Researcher: The target is the Archease domain-containing protein from Fervidobacterium thailandense.

Target sequence: MFKDISHTADLAYEVVCRDGEELLKDVIEIVRTHTEFQEEAVRGKNGAKVQKSKRKCYNKLRNLDNVDEDLLFDIVNEIILIIDTGYFPTKVEGTCVYFESRKAVCRLKALTYHMLTIEKEGDNFRIRMVFDV

Starting minibinder: SEEERRLRREFLEAFDEALEELLEELVDPNASGDPVEIRIELPLEDEVSTYTIEYRGGRGYSDEEVARIIDEFAEDAIEFMRDELEEVRRRQ

This is the structural model for those sequences.
């Protein structure tokens, strides 16, 4: 008695960027494209407005020459995990990602190691990413 | 863990400061009415999580209203810390 456990609706992207800031901006846009939002920020009682936010800095992305597939895997999957905990990325500045509290469902479950590459092409880097959905 | 204990201590210090600031704003019977932002930051290496409450001052709250607002703030802020510490543990 056997069951086919290989069922994926993979999404593949190719990113061309000059630096870590551009990489993060492209990753955020990929994530946004596959995200459905469920509610807006909630106002507190008595006229108070409550906001939760998070800033995560990825200083190792400052020089893409030193970035390998393991680092890419860890960073992108951490961003996906942070989104799953209720924080959505709204801005990138340098190699820091800014998240705001917002409930959302992202269809990207994880970045996989499948065909994951980062290659230097002149002044640019070409990155292939395959996401499991 | 040692990291978790340090983060909890830093949160409590920031929470105490924020609570003092919030209380001062709430008990001022002559507050200008200008909005006040109270912020708690929870730093961890390359990550900073922030809880922000924007309070509209200048209402002259009763003691009962002040107590209620403080209780709500404390409950929300502690829940924020608990959630963030649990998330940090899960990602390690």
């Amino acid at each position: 008695m056997f069951k086919d456990i290989s069922h994926t609706a993979d999404l593949a992207y190719e990113v061309v960027c000059r630096d870590g800031e551009e990489l993060l901006k492209d990753v955020i846009e990929i994530v946004r494209t596959h995200t459905e939002f469920q509610e807006e920020a909630v106002r507190g009682k008595n006229g108070a407005k409550v906001q939760k936010s998070k800033r995560k800095c990825y200083n190792k992305l400052r020089n893409l020459d030193n970035v390998d597939e393991d680092l890419l895997f860890d960073i992108v999957n951490e961003i996906i995990l942070i989104i799953d905990t209720g924080y959505f990325p709204t801005k990138v500045e340098g190699t820091c990602v800014y998240f705001e509290s917002r409930k959302a469902v992202c269809r990207l479950k994880a970045l996989t190691y499948h065909m994951l590459t980062i290659e230097k092409e002149g002044d640019n880097f070409r990155i292939r990413m395959v996401f499991d959905v | 863990s040692e990291e978790e204990r340090r983060l909890r201590r830093e949160f409590l210090e920031a929470f105490d400061e924020a609570l003092e600031e919030l209380l001062e704003e709430l008990v001022d019977p002559n507050a200008s009415g200008d909005p006040v932002e109270i912020r708690i930051e929870l730093p961890l290496e390359d990550e900073v999580s922030t809880y922000t409450i924007e309070y509209r001052g200048g209402r002259g709250y009763s003691d009962e209203e002040v107590a209620r607002i403080i209780d709500e703030f404390a409950e929300d802020a502690i829940e924020f810390m608990r959630d963030e510490l649990e998330e940090v543990r899960r990602r390690q």

Modeller: All structures and effects on binding here are computed predictions, not measurements.

Researcher: The first step is Glu87Asp, in the binder's second helix, where Glu87 forms a salt bridge with target Lys54. Which direction would binding move?

Modeller: Sharply upward, the prediction says. Asp87 gives up that bridge and rests against target Thr85. The shorter acid may fit better beside the target's helix. This design becomes the incumbent, the one to build on.

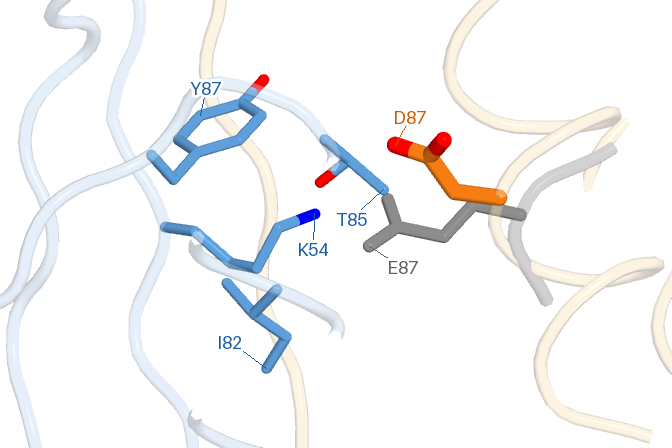
Glu87Asp, with the old side chain gray, the new one orange, and target Lys54, Ile82, Thr85 and Tyr87 blue. These views use one predicted model apiece and draw its polar contacts as dashes; the text follows the consensus of the predictions, so the two can differ.

Researcher: Thr50, in the binder's second strand, shares a backbone hydrogen bond with target Ser53. Does Thr50Glu enhance affinity over the incumbent?

Modeller: No, predicted affinity is diminished. The binder sits differently, with Glu50 meeting target Arg55 through backbone pairing, packing and a salt bridge. The new charge may pull the strand out of register.

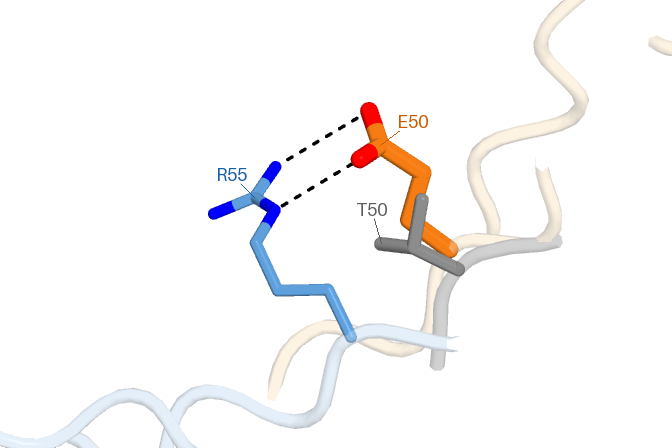
Thr50Glu beside target Arg55, with the old binder laid onto the new pose.

Researcher: On the same strand, Glu54 pairs with the backbone of target Lys49. Is binding lower or higher after Glu54Gln?

Modeller: Far lower, as modelled. Gln54 has no lasting contact with the target. Although the original bond uses the backbone, the negative charge may help hold it beside this lysine-rich target strand.

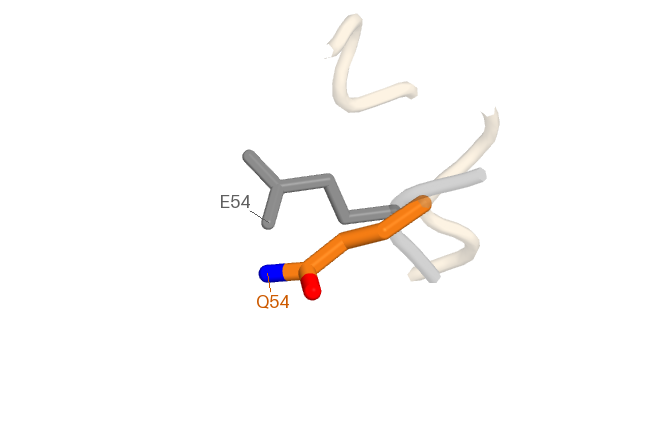
Glu54Gln, with the old binder laid onto the new pose.

Researcher: Binder loop residue Asp46 makes a backbone hydrogen bond with target Cys57. What would you anticipate from Asp46Tyr?

Modeller: A steep decline in predicted binding. No reliable bound arrangement emerges. Perhaps a bulky aromatic suits this loop less than a small acid does.

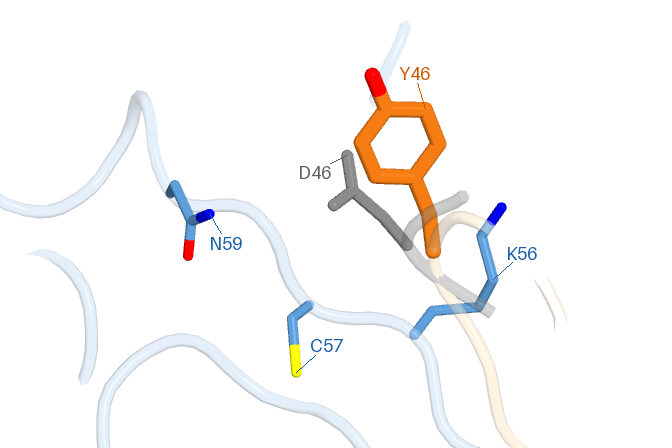
Asp46Tyr with target Lys56, Cys57 and Asn59.

Researcher: Binder strand residue Thr52 pairs with the backbone of target Gln51. If the incumbent acquires Thr52Phe, where does binding go?

Modeller: Far downward, most likely. The binder cannot be placed with confidence. Threonine's beta-branched side chain favors an extended strand, so losing it may weaken the pairing.

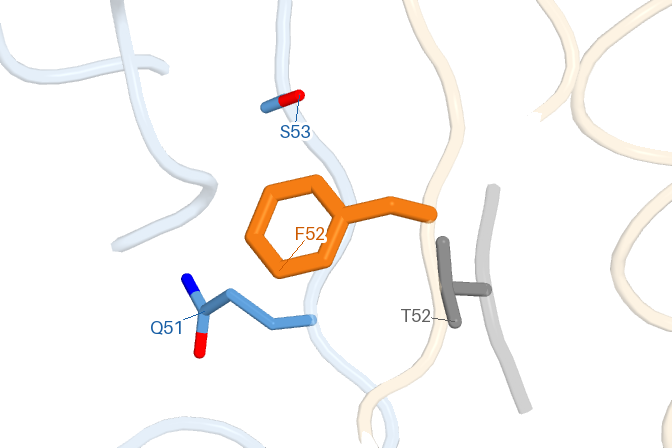
Thr52Phe with target Gln51 and Ser53.

Researcher: Ile69, in the binder's second helix, only grazes target Asn46. Does the Ile69Val variant show enhanced affinity?

Modeller: No, computed affinity is diminished. Val69 does nestle against Asn46, so the contacts don't explain the loss.

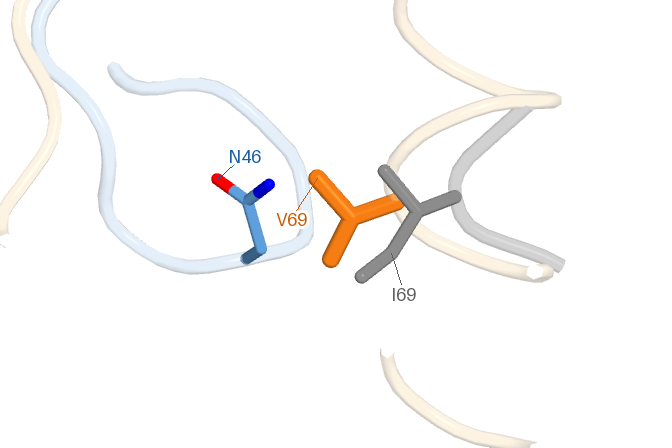
Ile69Val with target Asn46.

Researcher: Nearby, binder Glu72 hydrogen-bonds to target Asn46. Is binding lower or higher after Glu72Arg?

Modeller: It is predicted to be much lower, with no dependable pose. Reversing the charge could cost that bond and repel target Lys45.

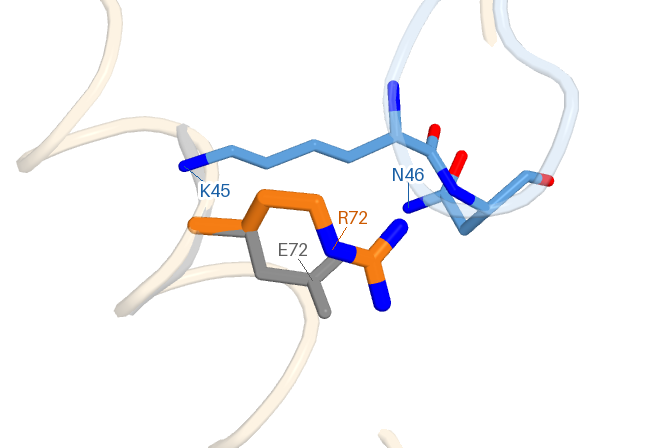
Glu72Arg with target Lys45 and Asn46, the variant laid onto the earlier pose.

Researcher: Arg91, at that helix's end, lies against target Glu78, Leu81 and Ile82. It forms a salt bridge with Glu78 but sits near the like charges of target Lys54 and Lys56. What would you expect from Arg91Lys?

Modeller: A large decline in modelled binding. The binder's placement becomes uncertain. Since the charge is preserved, arginine's reach and broad guanidinium group probably matter against the target's helix.

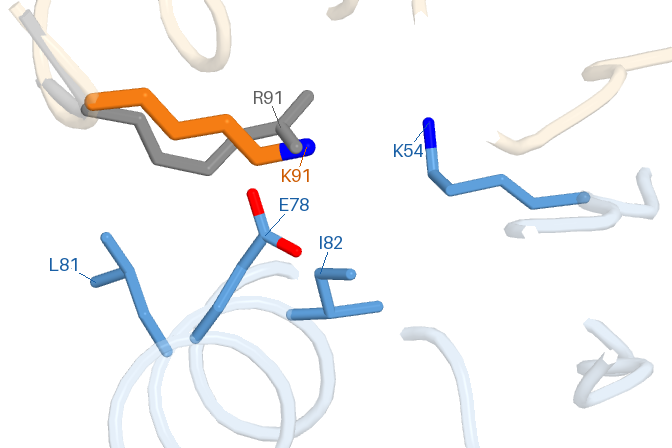
Arg91Lys with target Lys54, Glu78, Leu81 and Ile82, the variant laid onto the earlier pose.

Researcher: In the same binder helix, Glu84 makes a salt bridge to target Lys54 and a hydrogen bond to target Tyr87. Which way would Glu84Tyr move binding?

Modeller: Steeply downward, by prediction. Tyr84 finds no steady partner, suggesting that both interactions depend on the carboxylate.

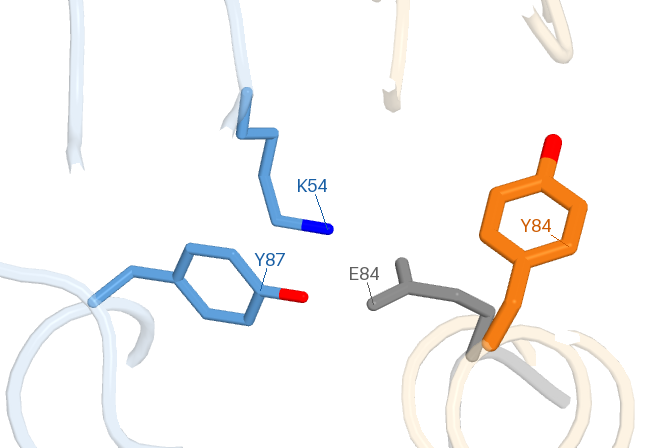
Glu84Tyr with target Lys54 and Tyr87.

Researcher: Binder strand residue Val48 pairs with the backbone of target Arg55. Does Val48Phe enhance affinity?

Modeller: No, expected affinity is greatly diminished, and no convincing complex forms. Valine's compact, branched shape may help keep the strand aligned.

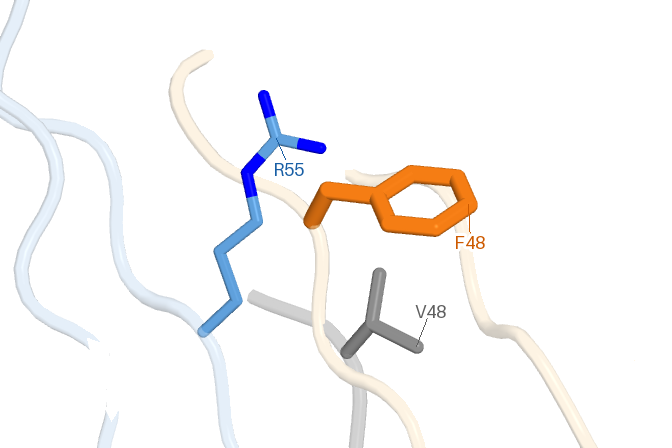
Val48Phe with target Arg55.

Researcher: Its neighbor Glu47 lies along target Lys54 and Lys56, forming salt bridges with both. Is binding lower or higher after Glu47Ser?

Modeller: Lower, in the prediction. Ser47 still touches Lys56, but the bridges disappear. Binder Glu84 also loses its bond to target Tyr87, and binder Asp87 leaves target Thr85, though binder Arg91 no longer crowds Lys54. The long acid may help seat the binder's helix as well as its strand.

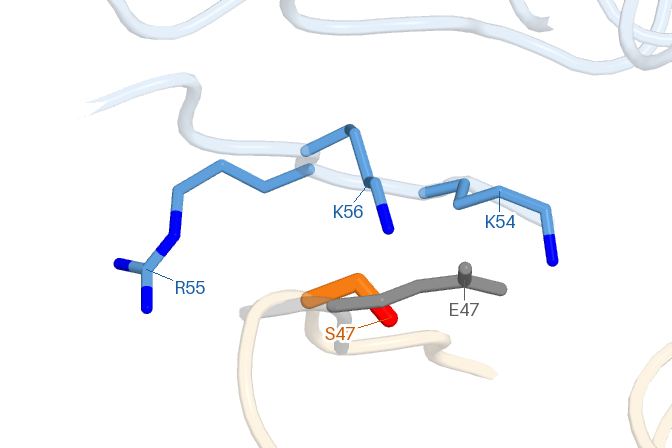
Glu47Ser with target Lys54, Arg55 and Lys56.

Researcher: The incumbent still carries only Glu87Asp. This step returns to binder Thr50, paired with target Ser53. What would you anticipate from Thr50Phe?

Modeller: An improvement in predicted binding. Phe50 keeps the backbone bond and adds packing against target Ser53 and Lys54, although binder Ile53 loses touch with target Ala48. The ring plausibly covers more surface without disturbing the register as glutamate does. The change is kept.

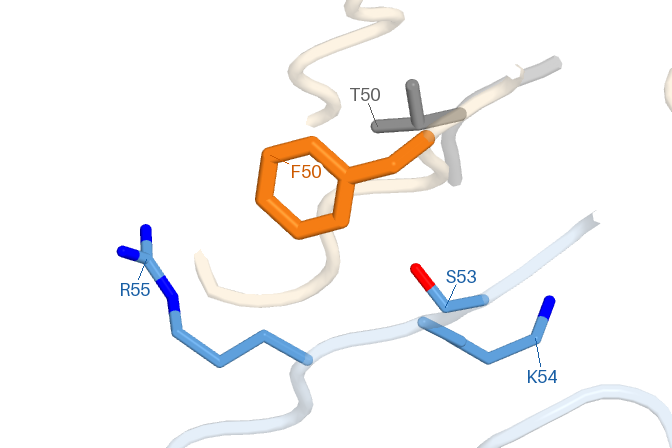
Thr50Phe with target Ser53, Lys54 and Arg55.

Researcher: Phe73, in the binder's second helix, has no consistent target contact. If the incumbent acquires Phe73Leu, which direction would binding move?

Modeller: Upward, according to the prediction, so this change is kept too. Leu73 just brushes target Ala48 and Val50. A smaller hydrophobic residue may let the helix settle better, but such faint contacts explain little.

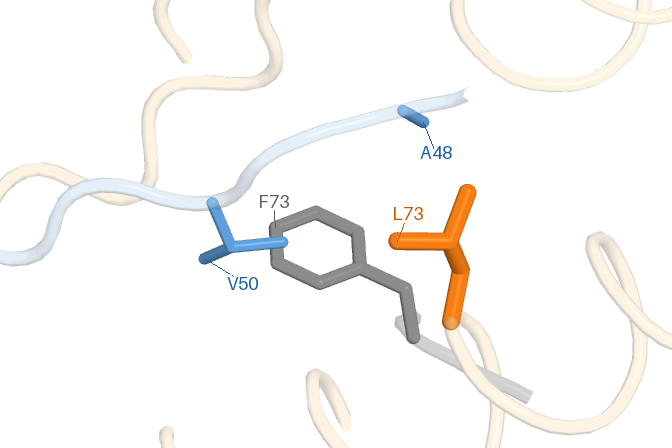
Phe73Leu with target Ala48 and Val50, the old binder laid onto the new pose.

Researcher: Further along that helix, Phe80 leans on target Lys52. Does Phe80Met show enhanced affinity over the incumbent?

Modeller: No, modelled affinity is much diminished, and the pose is unresolved. A flexible methionine may be a poor substitute for a flat ring against lysine's hydrocarbon stem.

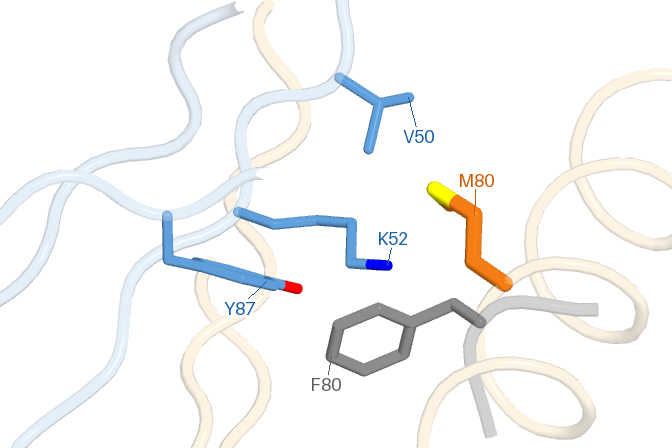
Phe80Met with target Val50, Lys52 and Tyr87.

Researcher: Binder Thr52 now both pairs with and rests against target Gln51. Is binding lower or higher after Thr52Pro?

Modeller: Far lower, as computed. Pro52 retains both contacts, but the binder shifts. Its Asp16, Leu23 and Glu24 pick up target Lys52, Ala48 and Asn46, respectively. Meanwhile, binder Ser49 loses its hydrogen bond to target Lys54, and binder Asp76 its salt bridge to Lys52. Proline lacks an amide hydrogen and constrains the backbone, so it probably distorts the strand.

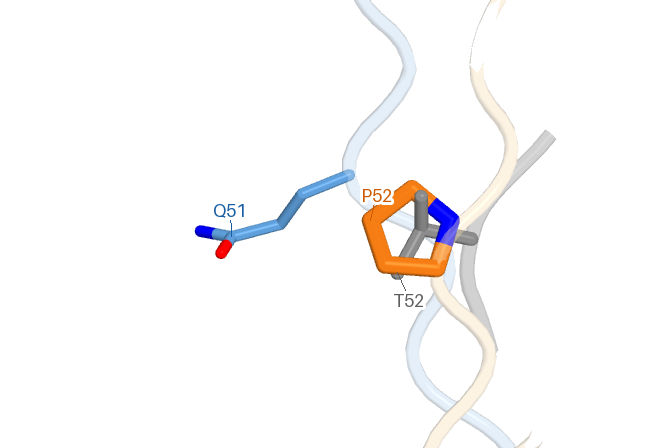
Thr52Pro with target Gln51.

Researcher: In the incumbent, Asp46 has a salt bridge to target Lys56 besides its backbone bond to target Cys57. What would you expect from Asp46Trp?

Modeller: A decline in predicted binding. Trp46 instead makes a backbone hydrogen bond with Lys56, and the pose moves. Binder Asp16, Glu24 and Val27 gain contacts, but binder Glu47 loses its hold on Lys56. As with tyrosine, a large ring seems unable to replace the small acid beside this lysine.

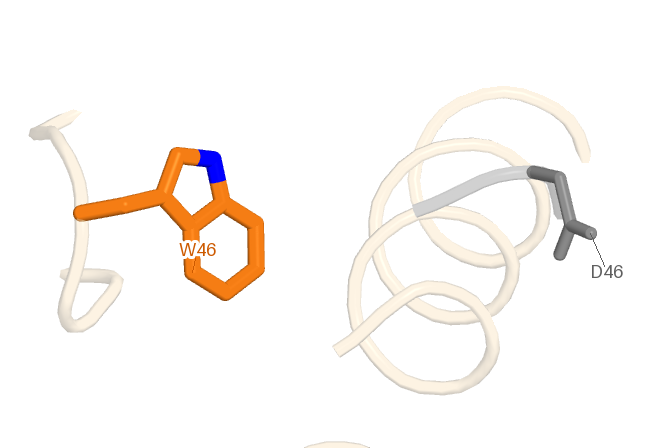
Asp46Trp, with the old binder laid onto the new pose.

Researcher: Binder Val48 still pairs with target Arg55. Which way would Val48Arg move binding?

Modeller: Downward, most likely. The backbone bond survives, but Arg48 puts a positive charge beside Arg55. The binder shifts, gaining contacts through Asp16, Glu24 and Ile53, while its Ser49 and Tyr51 let go of target Lys54 and Val50, respectively. Repulsion may contribute, though the phenylalanine result suggests that losing valine's shape matters too.

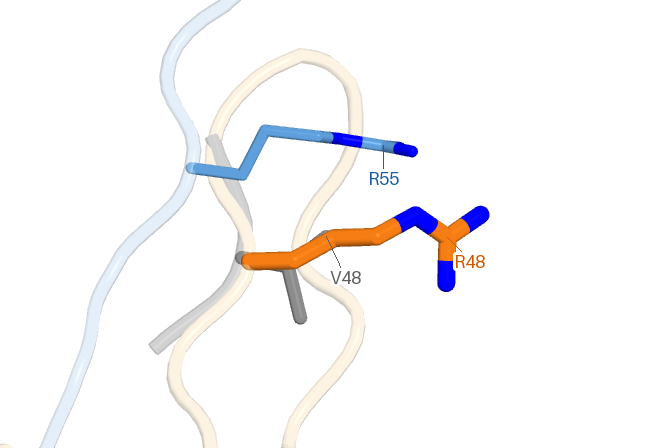
Val48Arg with target Arg55.

Researcher: Which design is best overall?

Modeller: The one carrying Glu87Asp, Thr50Phe and Phe73Leu. It is predicted to bind far better than the start, with a confidently modelled interface.

Final sequence: SEEERRLRREFLEAFDEALEELLEELVDPNASGDPVEIRIELPLEDEVSFYTIEYRGGRGYSDEEVARIIDELAEDAIEFMRDELEDVRRRQ

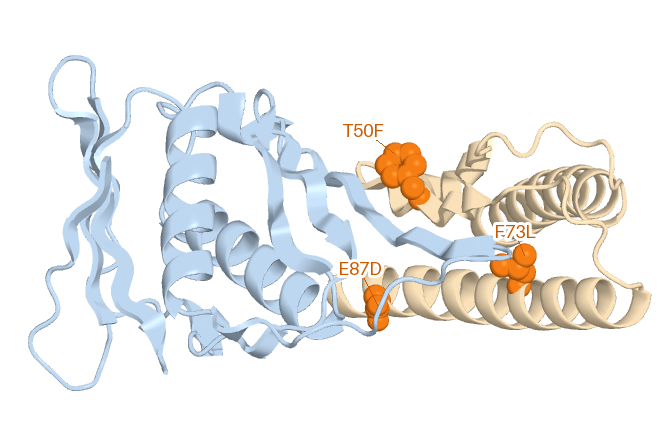
The final complex, with the target pale blue, the binder pale orange and the changed side chains as orange spheres.

Researcher: What does this target want from a binder?

Modeller: The predictions favor backbone pairing from binder positions 46 to 54 along the target strand from Cys57 back to Lys49. Within that binder stretch, they prefer beta-branched Val48 and Thr52, an aromatic ring at 50, and acids at 46, 47 and 54 to complement the target's lysines.

In the binder's second helix, they favor Phe80 against target Lys52, Glu84 between target Lys54 and Tyr87, a short acid at 87 by target Thr85, and Arg91 against target Glu78, Leu81 and Ile82. Binder Ile69, Glu72 and Leu73 are also preferred, despite little direct contact in the final complex.

They argue against removing or reversing those negative charges, placing aromatics at binder positions 46, 48, 52 or 84, and using arginine at 48, glutamate at 50 or proline at 52. New contacts that come with a shifted pose and the loss of established ones tend not to improve predicted binding.